Shaping a minibinder for Immunity protein 42

This site on Immunity protein 42, from Bacteroidales, posed a problem of mixed chemistry. Its helices and loops set aromatic and aliphatic side chains among hydroxyl groups and charges, so a binder had to cover greasy surface without stranding polar groups away from water.

Target sequence: MIIGDPYKFAFWIDIVPEWNDDDSTWINGIFCLCINGKIYPCVATSTLNSEIPILLDGWYRYSMPCENEVLFQASKMDAVKNLLEITFPANGSEDYRYKLSTPTIEDNDVYSFVLDHNDEVRILVVTASYDNNSLEIDETKIDEITIRKSEMRSMISELDSFYQRMISNKQQCD

Starting 63-residue binder: NRIEREALITLRYFPGLSEEKIEKILAAFRRYIEENPDLSPGGYRDALAVLKEAVKEIEKEDR

Co-folded model of the target and the binder:
Amino acid sequence: MIIGDPYKFAFWIDIVPEWNDDDSTWINGIFCLCINGKIYPCVATSTLNSEIPILLDGWYRYSMPCENEVLFQASKMDAVKNLLEITFPANGSEDYRYKLSTPTIEDNDVYSFVLDHNDEVRILVVTASYDNNSLEIDETKIDEITIRKSEMRSMISELDSFYQRMISNKQQCD
Amino acid sequence: NRIEREALITLRYFPGLSEEKIEKILAAFRRYIEENPDLSPGGYRDALAVLKEAVKEIEKEDR
């Protein structure tokens, strides 16, 4: 299932029945970001009833997308460097108000962020690995897209609805 | 603790899971993490595996 436009911004979500035991509490499948016709990360196994709740909780807890004109206007390199420091600081408290990526996506070296300015959201994604407890940023590994704020909100609502149906269907098959 | 927070979020989205049961699962999760100091704290896959074992332990107690 694709939520959004995979040539702009989308969530790719599929339950993979072959990766699940019938009596397991856990639902495994695919959960990826599609940005500019590319998939982030490449294929990885996700636990959907962990990854999706973590995204939704962050979205609602922080009333995302969060406004930031400075980072919205910044170069992609400066924006990513600052967003990584805000989200995963070497010193100080973590601040997840801009974090779009979920833990399995991050375990696959992909970090993604969302910023609001006026009626638009800036979505950034970087592929980066840790070296000496810091992420090494290569500008050629940064991608971005801007979409309407209403499009983003609609996609989150659809993701929430998909999750509710997924959980309801699992309870019925018990 | 980021890993524990993510575990709590995961458990709160489970349908019909009481706060008492969530607390029991988190206590088992913390114990497993403490008893296995070789687990990478930066690896979500390892933390999720521990959470799955903690859930399984508490589900067995309810039978």

All structures and outcomes here were computed, and none was confirmed by experiment. Each variant was compared with the parent, meaning the best design up to that point. Substitutions always refer to the binder.

The first variant was Y13D+P41T. Y13, in helix 1, lay against the target's P53 and Y163 and hydrogen-bonded to Y163 through the backbone, while P41 in helix 3 had no steady contact. Predicted affinity rose, and this became the parent. D13 hydrogen-bonded to Y163 and touched the target's I167, T41 stayed off the interface, and the binder's R12 gained a salt bridge to target D57. These polar links may have helped, but neither substitution was tested alone.

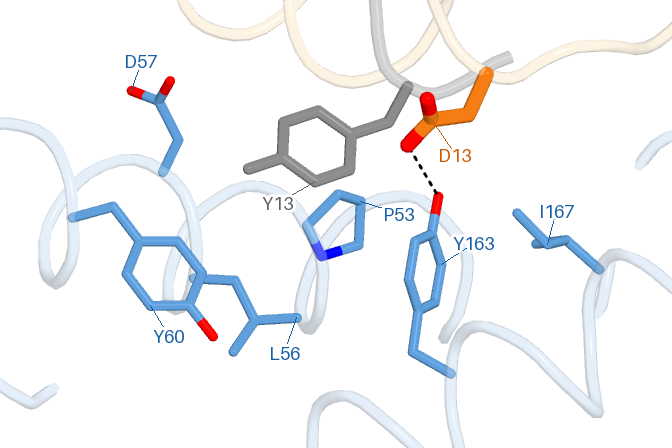
Y13D near target P53, Y163 and I167, with the old side chain gray, the new one orange and target residues blue. Each close-up shows one of several predicted models, with close polar atoms joined by dashes; only those that persist from model to model count as bonds in the text.

E6N shortened and neutralized a helix 1 glutamate that rested on the target's I54. Predicted affinity fell sharply. No reliable pose emerged, so there were no new contacts to explain why this parent took the change so badly.

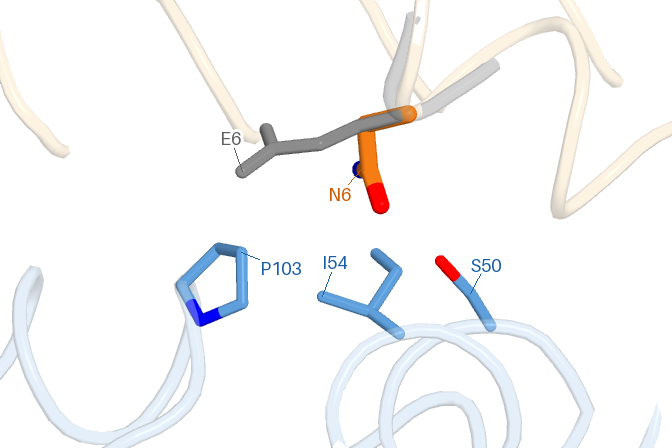
E6N laid onto the parent's pose, beside target S50, I54 and P103.

G43K put a long, positive side chain on a loop glycine that only grazed the target's D107. The result was a steep fall in predicted affinity. The binder could not be placed with confidence, leaving the cause unclear.

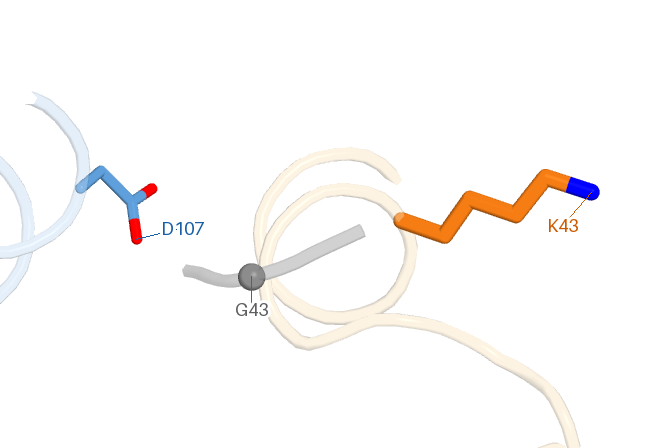
G43K laid onto the parent's pose, beside target D107.

R5E reversed a charge in helix 1, where the arginine brushed the target's R61 and Y96. Predicted affinity again dropped far, with no trustworthy pose. Such faint contacts hardly accounted for the loss, which suggested that this parent's docking was easily upset.

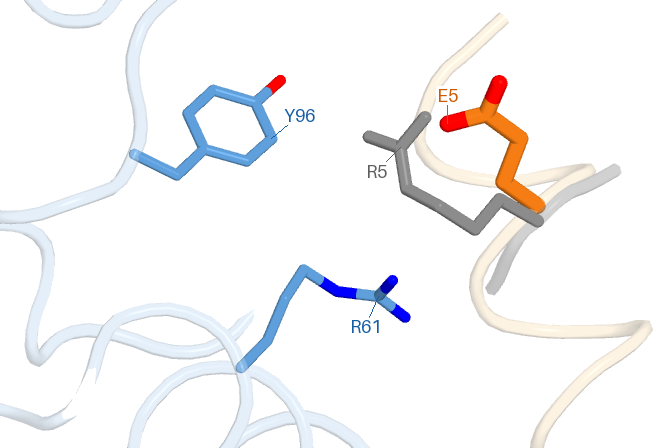
R5E laid onto the parent's pose, near target R61 and Y96.

I3H+T10V+D13Y changed three helix 1 positions. I3 had no steady partner, T10 touched the target's W26 and S50 and hydrogen-bonded to S50, and D13 met target Y163 and I167. Predicted affinity rose, making this the parent, with T41 retained. V10 gave up the hydrogen bond but added contact with target I54, the restored Y13 covered target P53, L56 and Y163, and H3 stayed clear. The binder's R5 also gained a salt bridge to target E94, while the R12 bridge disappeared. Valine has threonine's shape with a methyl replacing the hydroxyl, so better nonpolar packing was a plausible cause, though the credit belonged to the set.

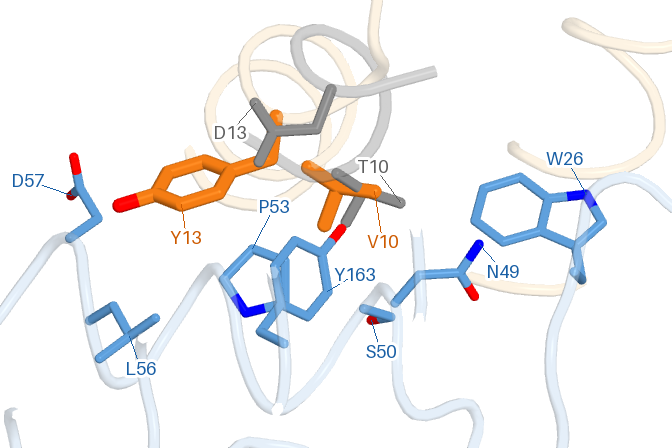
T10V and D13Y among target W26, S50, P53, L56 and Y163.

F14L+P15D altered the loop after helix 1, where F14 lay on the target's T25 and W26, and P15 on its I167 and Q171. Predicted affinity fell a long way. L14 kept the same partners, while D15 hydrogen-bonded to Q171 but lost I167. Losing an aromatic ring beside tryptophan, or trading a rigid, nonpolar proline for a charge, could each have been responsible.

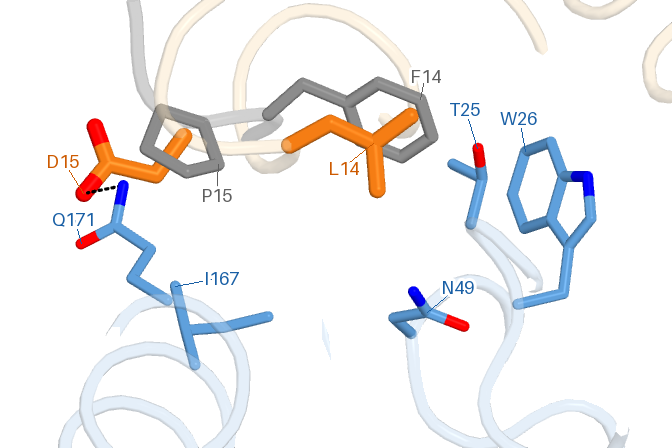
F14L and P15D beside target T25, W26, I167 and Q171.

V10A+L48F shrank one side chain and enlarged another. V10 touched the target's W26, S50 and I54, and L48 in helix 4 touched its T47 and S50. A large fall in predicted affinity followed, with no dependable pose. Alanine may have left a gap, or phenylalanine may have crowded the surface around S50.

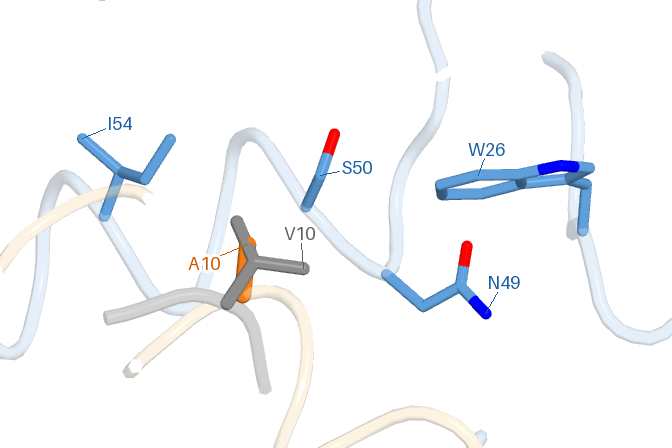
V10A near target W26, N49, S50 and I54.

E59D trimmed a helix 4 glutamate that hydrogen-bonded to the target's T25. Predicted affinity held steady, and the parent was kept. The shorter D59 scarcely reached T25, implying that this bond contributed little.

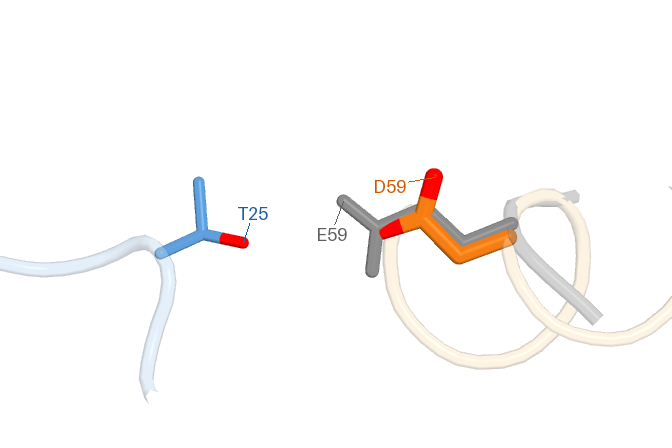
E59D beside target T25.

G43K was then tried on the current parent, whose glycine also just brushed the target's D107. This time predicted affinity rose, and the lysine was carried forward. K43 lay against D107 and hydrogen-bonded to its backbone, while the binder's R2 moved its salt bridge from target E106 to E94 and left the like-charged target K99. The added contact probably helped, but given the earlier result, the benefit seemed to depend on the rest of the binder.

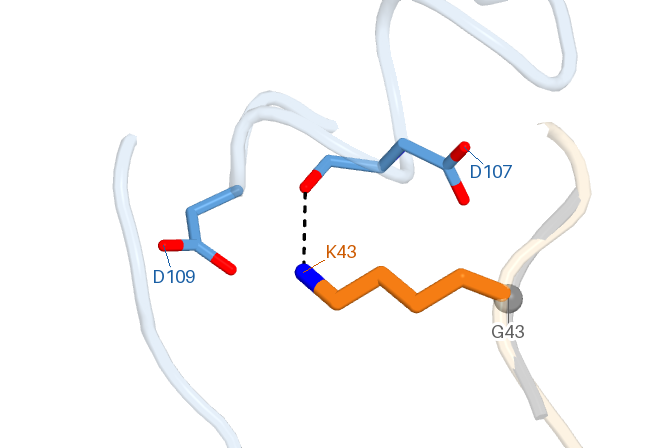
G43K beside target D107 and D109.

Y44W enlarged a helix 4 tyrosine that sat on the target's P103, hydrogen-bonded to its S50 and made a backbone hydrogen bond to its D107. Predicted affinity was essentially unchanged, so tyrosine stayed. W44 reproduced all these contacts, suggesting that either aromatic ring with a hydrogen-bond donor could serve.

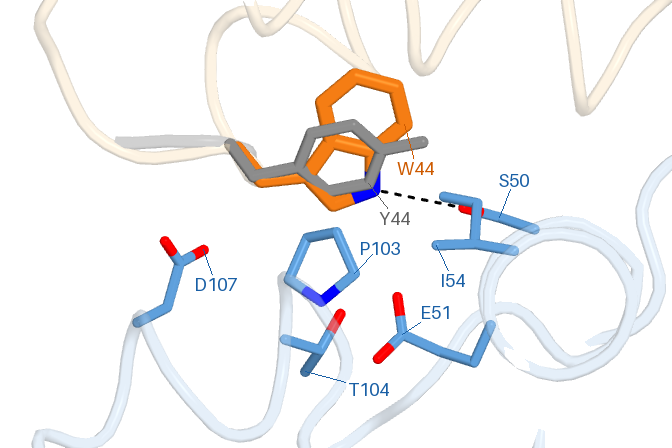
Y44W among target S50, I54, P103 and D107.

Y44W+R45A repeated that swap and truncated the neighboring arginine, which also made a backbone hydrogen bond to the target's D107. Predicted affinity neither rose nor fell appreciably, and the parent stood. A45 kept the bond, as expected for one that needs no side chain. The binder's K43 lost its own hydrogen bond to D107, so that bond alone probably did not explain the lysine's benefit.

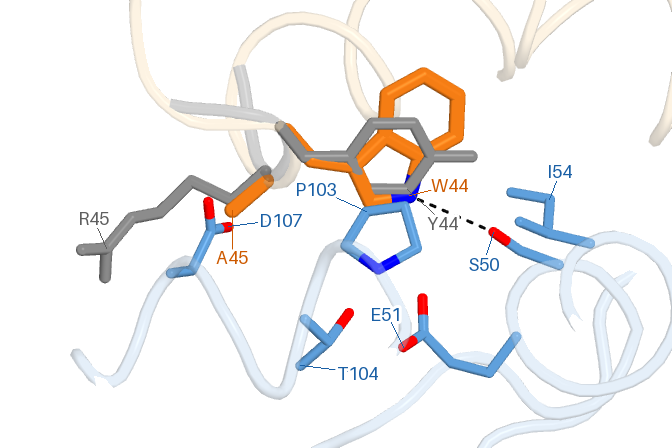
Y44W and R45A near target S50, P103 and D107.

E6N came up again, with the glutamate now touching both I54 and P103 of the target. Predicted affinity stayed level, and E6 was retained. N6 kept only the I54 contact. The contrast with the earlier collapse suggested that this parent was better anchored elsewhere.

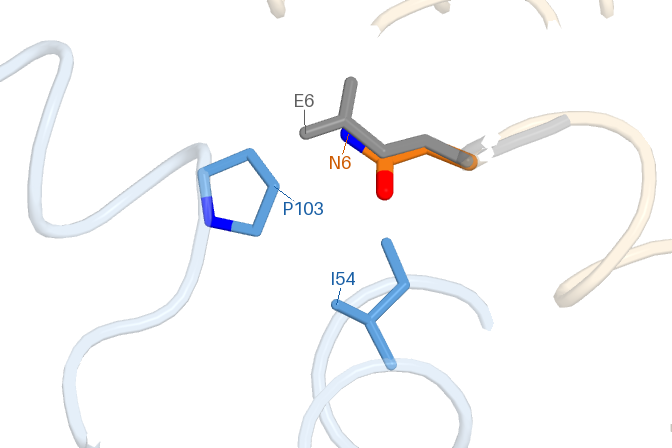
E6N beside target I54 and P103.

I58V removed a carbon from a helix 4 residue with no steady target contact. There was no real change in predicted affinity, and the parent remained. V58 likewise stayed off the interface, which probably explained the indifference.

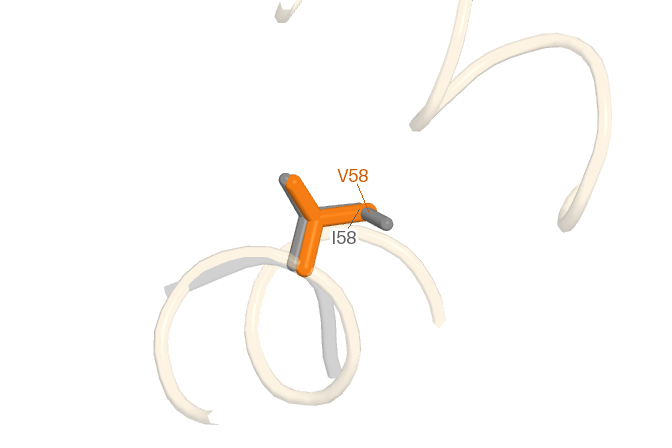
I58V, with no target residue close enough to be drawn.

E6N+D62E combined the change at E6, which touched target I54 and P103, with a longer acid in helix 4, where D62 had no steady partner. Predicted affinity was about the same, and neither was adopted. N6 again held only I54 and E62 made no lasting contact, consistent with both positions being tolerant in this parent.

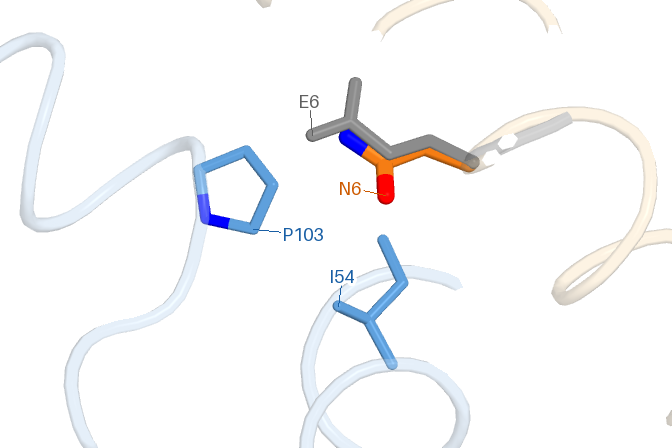
E6N near target I54 and P103.

R2H+L51Y+E59I touched both long helices. R2 formed a salt bridge with the target's E94, L51 rested on its W26, and E59 hydrogen-bonded to its T25. Predicted affinity fell heavily, and no confident pose was found. Crowding of W26 by tyrosine was one possible cause, though losing the bridge or placing isoleucine by T25 could also have mattered.

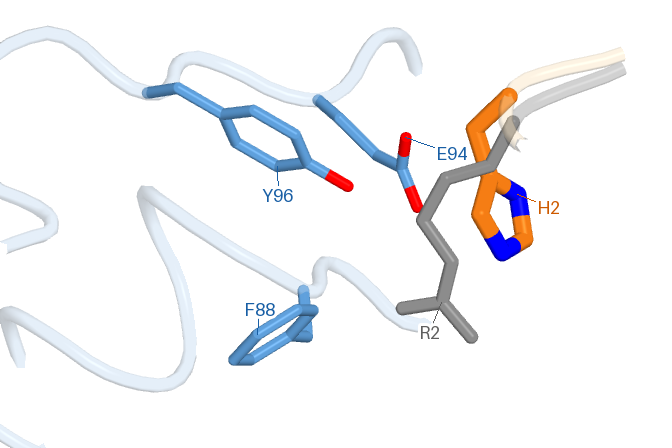
R2H near target F88, E94 and Y96.

R5E was revisited with the arginine now forming a salt bridge to the target's E94 and a hydrogen bond to its Y96. Predicted affinity barely moved, so R5 was kept. E5 formed a salt bridge with target R61 instead. With both charges nearby, this parent apparently could exchange one pairing for another.

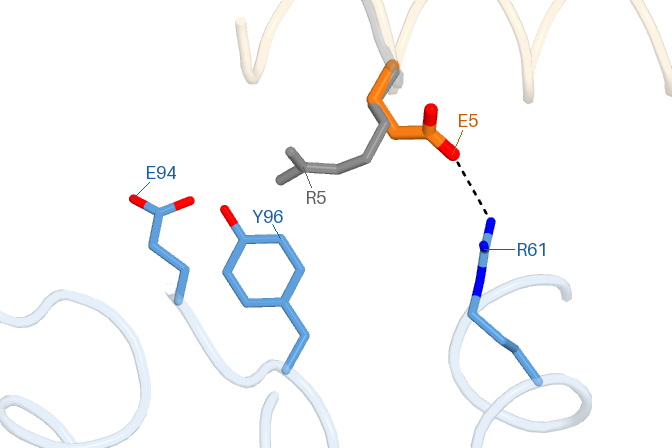
R5E among target R61, E94 and Y96.

The best design overall was the one made when G43K was tried the second time. It differed from the start by I3H+T10V+P41T+G43K, with a confidently modelled interface and much higher predicted affinity.

Final binder: NRHEREALIVLRYFPGLSEEKIEKILAAFRRYIEENPDLSTGKYRDALAVLKEAVKEIEKEDR

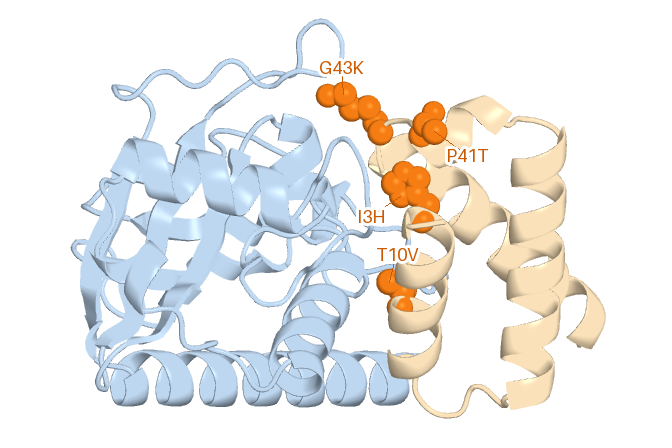
The final complex, with the target pale blue, the binder pale orange and side chains that differ from the start as orange spheres.

The predictions favored a nonpolar core, with binder V10, F14, L51 and V55 gathered around target W26, I9 and V10 on target I54, and L48 against target T47 and S50. Binder Y13 and P15 extended this cover toward target Y163 and I167, although aspartate at 13 also featured in an improved variant. Near target P103 and D107, they favored tyrosine or tryptophan at binder position 44 and, with this core in place, lysine at 43. Binder positions 5, 6, 45, 58 and 62 accepted the changes tried on the final design, and 59 had accepted a shorter acid.

The changes to avoid were those that shrank binder positions 10 or 14, put bulky rings at 48 or 51, or placed a charge at 15, though each was tested only alongside others. The predictions also favored securing the core before tuning the charged rim, since the same rim substitution could be disruptive in one parent and harmless or helpful in another.